# Fitting a minibinder to an RNA 2',3'-cyclic phosphodiesterase

The target is a Paracoccaceae RNA 2',3'-cyclic phosphodiesterase: MIRAFVAIPLPESVRSRLSVTQFLLPIARPVAPENFHLTLAFLGDQYEDRLEDLHHALERLRAPPFALEIGALGVFRGDRPRSVHATVRPEPALNHLQARIARAIDETGLRRDTRRFTPHVTLGRFGPEEGNAPALAKAMGEIGALSIPPFEVTEFALMRSLLRPDGAVHDALARYALRG

The starting design is a 76-residue minibinder: MSLRSSSGGEDYDRYWRAAHERIAESGRFSVEAFEEADAPFDSEEDEIEALVDFLRDNLPPDLFEEVFEAIEEASR

Modelled complex:
Amino acid sequence: MIRAFVAIPLPESVRSRLSVTQFLLPIARPVAPENFHLTLAFLGDQYEDRLEDLHHALERLRAPPFALEIGALGVFRGDRPRSVHATVRPEPALNHLQARIARAIDETGLRRDTRRFTPHVTLGRFGPEEGNAPALAKAMGEIGALSIPPFEVTEFALMRSLLRPDGAVHDALARYALRG
Amino acid sequence: MSLRSSSGGEDYDRYWRAAHERIAESGRFSVEAFEEADAPFDSEEDEIEALVDFLRDNLPPDLFEEVFEAIEEASR
Repeated sequence: MIRAFVAIPLPESVRSRLSVTQFLLPIARPVAPENFHLTLAFLGDQYEDRLEDLHHALERLRAPPFALEIGALGVFRGDRPRSVHATVRPEPALNHLQARIARAIDETGLRRDTRRFTPHVTLGRFGPEEGNAPALAKAMGEIGALSIPPFEVTEFALMRSLLRPDGAVHDALARYALRG
Repeated sequence: MSLRSSSGGEDYDRYWRAAHERIAESGRFSVEAFEEADAPFDSEEDEIEALVDFLRDNLPPDLFEEVFEAIEEASR
């Protein structure tokens, strides 16, 4: 089986800006900057022939390119944070693309994570007792707005996640151009 | 029992069971010491990454290696 997800890759300029932001935060477990991404759907462990079915469905998907802007820093739970992320400014085209990808996955009969889609880029994680909510909130407040220029989304990818002792390694199984 | 959201994924539960069994077999740690930490995550992706990170930092390197192999086997 392959541990798989569908994601928007980030341009190097955006990754570099996020890496600087990440360095300024009191993160116990930083995400490697080469792994920064925006997850559209998480599939978990899937058989390769099942992923081939999804690949053919995603190849047929038609959607225009669109601009995204990274918003502010955030956490999903402020009292005992387990992660810190960059938010994405609301963009209806992103939600439409995500909904079409989710539909394609469901129509191929694959399971996926069905939790609410909240677009974000994870910068780091904390162990159960490693989060310092006041220190994290202070650092986030001092950074404020990230002032990262909007970028064009021209593709999405079917990704493999390899668990390694030192962290996950991501590589693209396939890439899909966004076209009108 | 964990107070995690009901949306803990099947992969997470399978990986955690494999890890838990190996830790228990070692006799070196109480498995209750690893059952805390139940802040909910918004995604299965974050749950799995957090589990591996937690085990790496809270187990001796030799036991982590054995536990990690059990997780890899459970992902087959």

The target site spans strands and loops rich in arginine, including R3, R29, R82, R111, R115 and R125, with nonpolar surface at F42, L163 and P165. All structures and outcomes here are computed predictions, and none has been measured. Each mutant is built from, and compared with, the working design, meaning the best so far. Swaps are always in the binder.

## Helix 1, the loop and helix 3

What does D11->L do in helix 1? Computed binding stays level, so D11 remains. The aspartate pairs with target R111 and hydrogen-bonds to the backbone of target D45, but sits near that residue's negative charge. Leucine instead rests against target F42, perhaps an even trade.

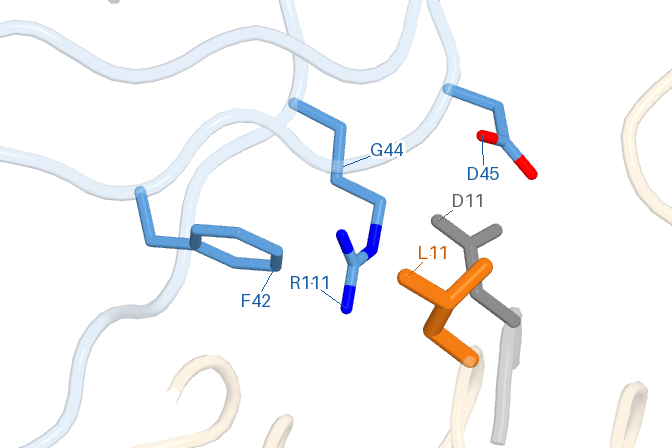
D11->L, with the old side chain gray, the new one orange, and target F42, G44, D45 and R111 blue. Throughout, dashed lines are the polar contacts of just the one model drawn; the text follows the consensus of the predictions, so the two can differ.

Does lengthening a loop acid with D42->E matter? The swap is predicted to be harmless, but brings no gain and is dropped. Either acid leans on target F76, so the extra carbon appears to offer little.

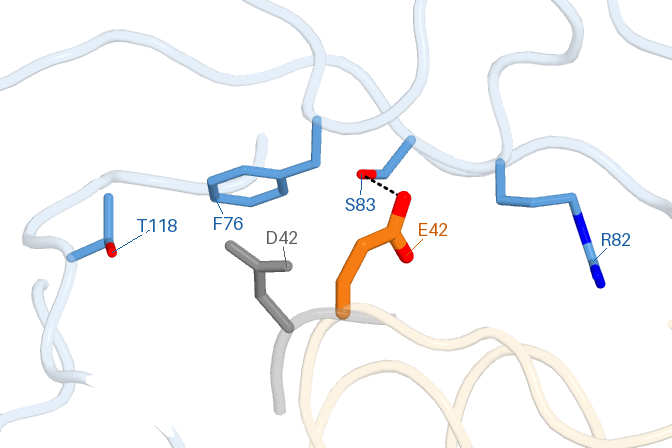
D42->E beside target F76, R82, S83 and T118.

What about trimming two side chains, with A37->G in the loop and V52->A in helix 3? Computed binding holds steady, and neither is kept. Position 37 has no stable target contact before or after, and alanine at 52 still reaches target L163, as valine does.

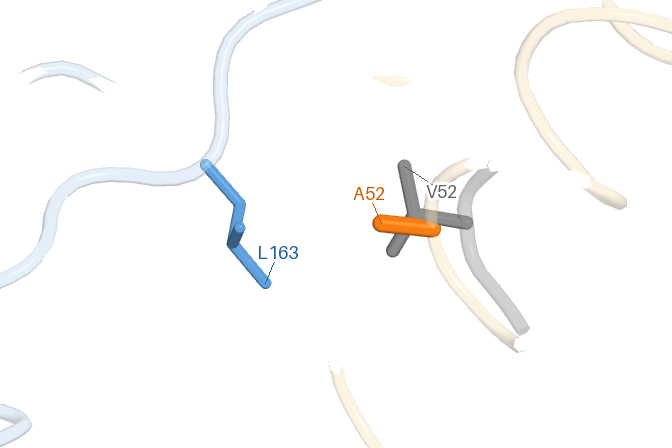
V52->A beside target L163.

How does the loop swap D42->Q fare alongside E49->D in helix 3? The pair is computed to be neutral and is set aside. Glutamine preserves the contact with target F76. The shorter acid at 49 keeps its salt bridge to target R3 and still touches target R125, though that second bridge is lost.

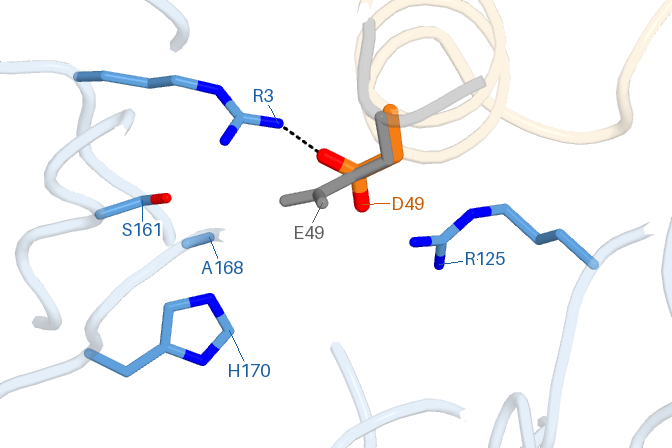
E49->D near target R3 and R125.

What if E49->A removes that charge altogether? Predicted binding is essentially unchanged, and E49 stays. Alanine gives up both bridges but still lies against target R125. New contacts elsewhere, including a hydrogen bond from binder Y15 to target R3, may compensate.

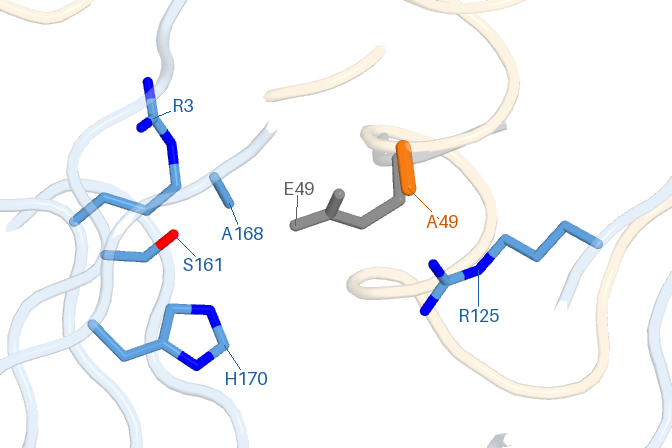
E49->A near target R3 and R125.

## Helices 3 and 4

In helix 4, what follows from F68->L? Computed binding goes up, and L68 enters the working design. Both side chains nestle against target L163, R164 and P165, but the smaller, nonaromatic leucine may let the helix settle more comfortably. Binder E65 now reaches target P165, and binder Y15 hydrogen-bonds to target R3.

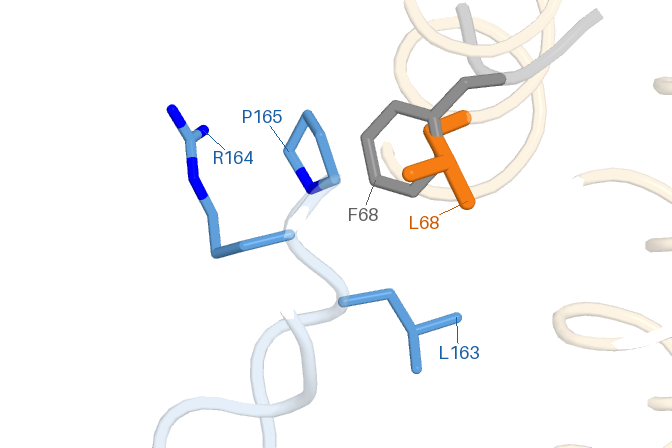
F68->L beside target L163, R164 and P165.

Back in helix 3, what does D46->E accomplish? Computed binding hardly moves, so the swap is left out. In this working design the aspartate only grazes target R125, whereas glutamate forms a salt bridge with it. An added ion pair need not bring a net gain.

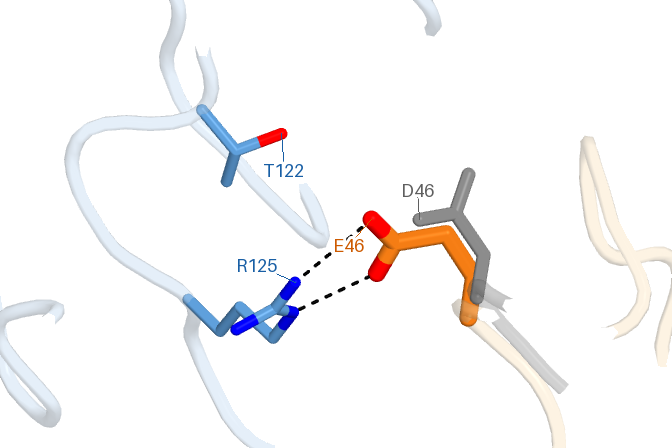
D46->E beside target T122 and R125.

And if D46->E comes with D53->V and F54->Y in the same helix? This mutant is predicted to strengthen binding, and all three swaps carry forward. E46 bridges to target R125, valine takes over the aspartate's contact with target R29, and neither ring at 54 steadily touches the target. Since D46->E alone is neutral, the gain seems to involve at least one companion, but the contacts do not explain how.

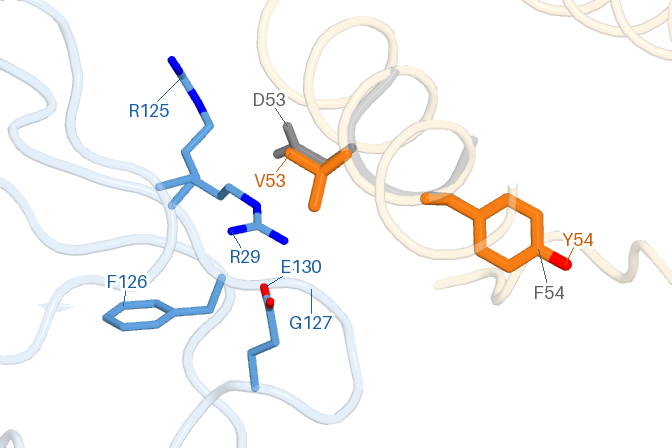
D53->V and F54->Y near target R29, R125 and E130.

What happens with E46->A in helix 3, plus L68->H and A74->I in helix 4? Computed binding drops sharply, and the mutant is discarded. In the working design, E46 pairs with target R125, L68 sits against target L163 through P165, and A74 skims target D45. The mutant cannot be placed reliably, so its contacts are unknown and no single swap can be blamed.

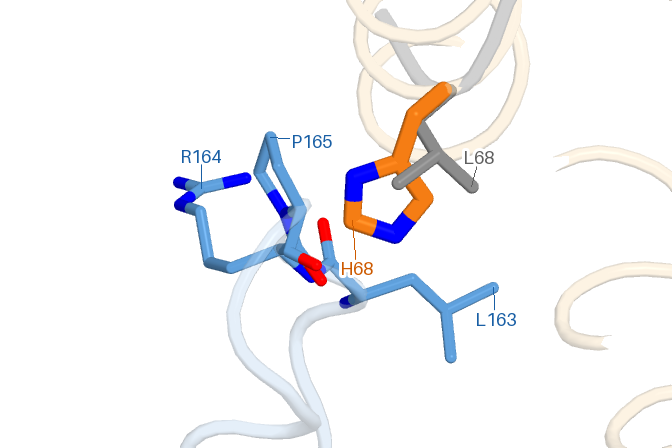
L68->H, laid onto the earlier design's pose, beside target L163, R164 and P165.

How does restoring phenylalanine with L68->F turn out? It is predicted to be very harmful, so leucine stays. The ring meets the same target residues, but binder E65 loses target P165 and binder E72 loses its bridge to target R3. Its bulk may shift helix 4, at a cost that new helix 1 contacts do not repay.

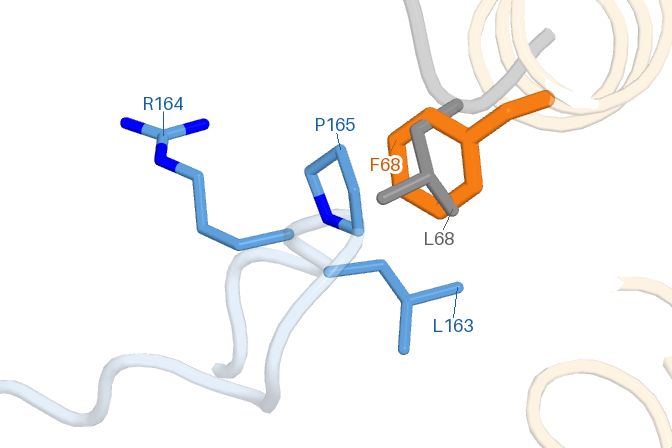
L68->F beside target L163, R164 and P165.

What of E72->M in helix 4 with R76->I at the binder's tail? The pair is computed to be strongly unfavorable and is rejected. Glutamate bridges to target R3 and lies along target L162 and L163, while methionine merely brushes L163. Position 76 makes only glancing contact either way. The lost bridge is a plausible cause, although binder E49 picks up target R3 and neither swap is tested alone.

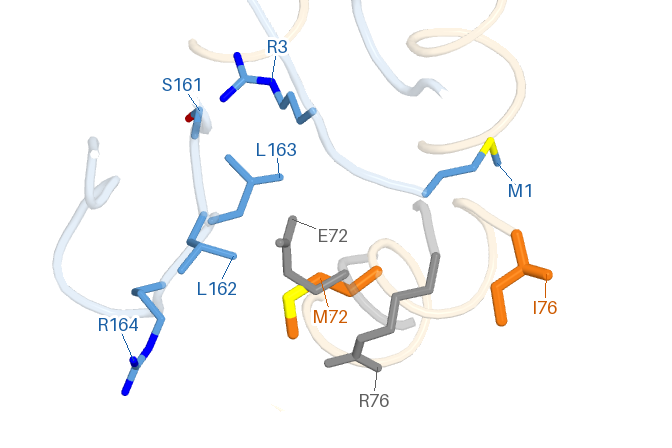
E72->M and R76->I near target M1, R3, L162 and L163.

## Around the target's arginines

Where do E44->R in helix 3 and E72->D in helix 4 lead? Computed binding goes far down, and neither is adopted. E44 normally rests on target F42 and pairs with target R111, while E72 pairs with target R3. Reversing one charge and shortening the other side chain could disrupt both bridges, but there is no trustworthy pose to confirm it.

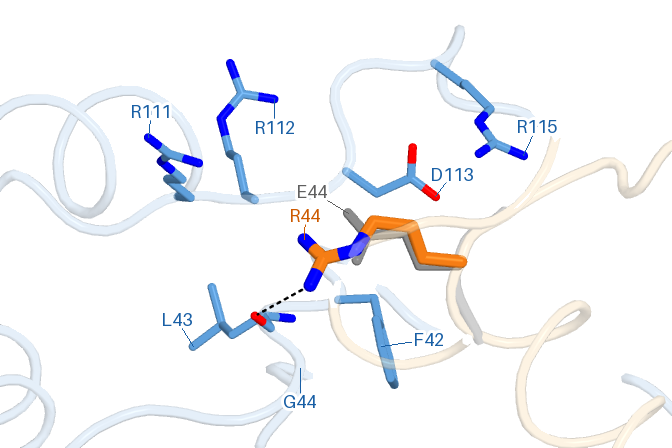
E44->R near target F42, R111 and D113.

What comes of combining S43->D in the loop, E44->Y in helix 3 and I71->V in helix 4? They are predicted to weaken binding greatly and are dropped. The original S43 and I71 touch the target only lightly, so suspicion falls on losing the bridge from E44 to target R111. With three swaps and an uncertain placement, that remains an inference.

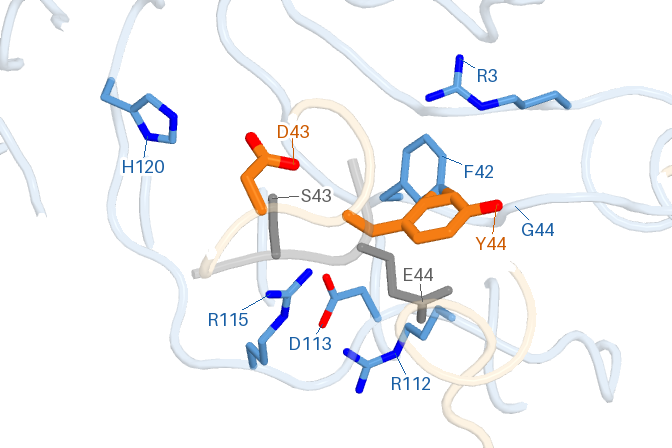
E44->Y and S43->D near target F42, D113 and R115.

How does helix 3 respond to E49->R? Predicted binding falls steeply, so E49 is retained. The glutamate pairs with target R125, and the mutant has no dependable pose. Because aspartate and alanine are tolerated here in the starting design, charge repulsion or added bulk seems a likelier cause than the missing bridge.

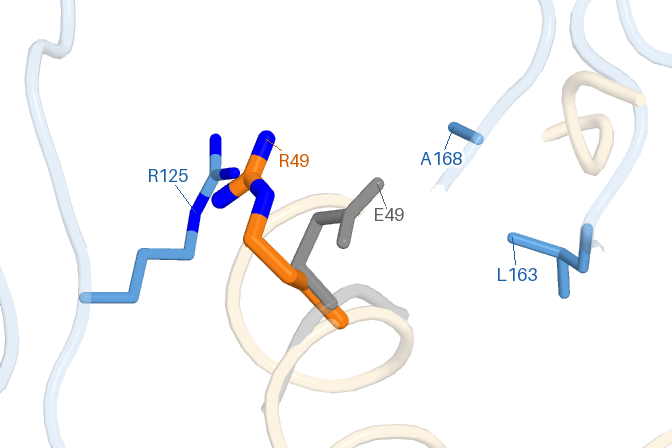
E49->R, laid onto the earlier design's pose, near target R125, L163 and A168.

What results from D11->N in helix 1 with E46->Q and A50->L in helix 3? The combination is computed to be highly unfavorable and goes no further. Amides cannot reproduce the acids' salt bridges to target R111 and R125, and leucine adds bulk where alanine just reaches target R82. Any of these might matter, but the mutant's placement is too doubtful to tell.

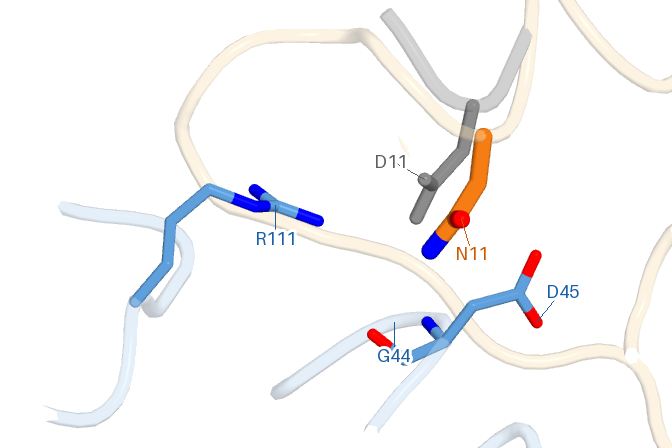
D11->N, laid onto the earlier design's pose, near target G44, D45 and R111.

What do A37->W in the loop and V53->E in helix 3 do together? They are predicted to be helpful, and both join the working design. Where alanine only grazes target R82, tryptophan lies against target P128. Glutamate keeps valine's contact with target R29 and adds a bridge to target R125. Binder E10 and D38 also gain bridges to target R111 and R82, respectively. Packing and charge pairing may both contribute.

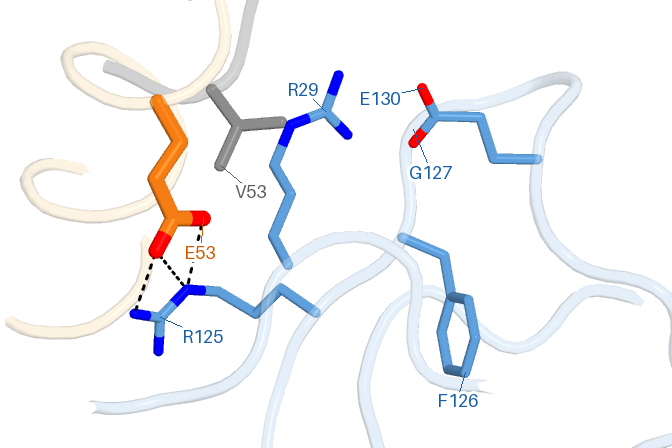
V53->E near target R29, R125 and E130.

What about two tyrosines, D38->Y in the loop and L68->Y in helix 4? Computed binding goes down sharply, and both are rejected. Y38 loses the aspartate's salt bridge and backbone hydrogen bond to target R82. Y68 keeps leucine's partners and even hydrogen-bonds to the backbone of target L163. The lost charge, the larger ring at 68, or both could be responsible.

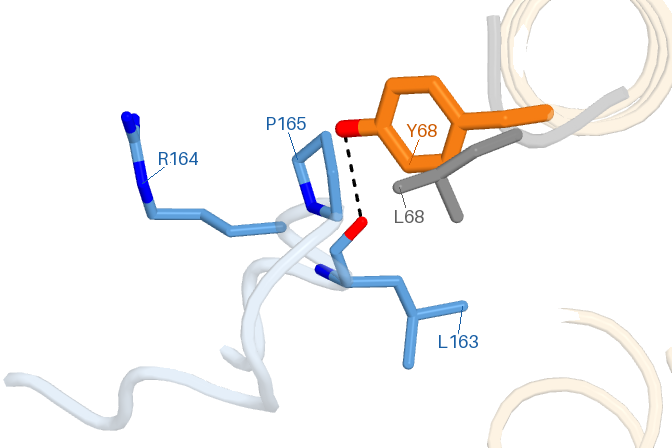
L68->Y beside target L163, R164 and P165.

## The whole interface

The best design carries A37->W, D46->E, D53->E, F54->Y and F68->L, and its predicted binding is far stronger than the starting design's.

Its sequence is: MSLRSSSGGEDYDRYWRAAHERIAESGRFSVEAFEEWDAPFDSEEEEIEALVEYLRDNLPPDLFEEVLEAIEEASR

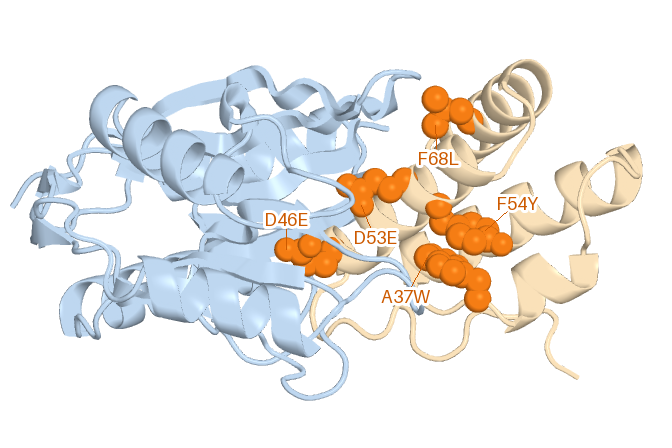
The final complex, with the target pale blue, the binder pale orange, and side chains that differ from the start as orange spheres.

The predictions favor acidic side chains facing this target's arginines. Binder E10, D11 and E44 meet target R111, while binder E46, E49 and E53 gather around target R125. Binder D38, E47, D57 and E72 pair with target R82, R115, R29 and R3, respectively. Not every bridge is essential, since the starting design tolerates leucine at 11 or alanine at 49.

Among the nonpolar contacts, the clearest predicted preference is leucine over phenylalanine at binder position 68, against target L163 through P165. Binder W37, I48, V52 and F64 cover target P128, F42, L163 and P165, respectively, though their separate contributions are untested.

The predictions argue most directly against arginine at binder position 49 and phenylalanine at 68. More tentatively, because those swaps come in groups, they favor avoiding other rings at 68 and keeping D38, E44, E46 and E72 intact.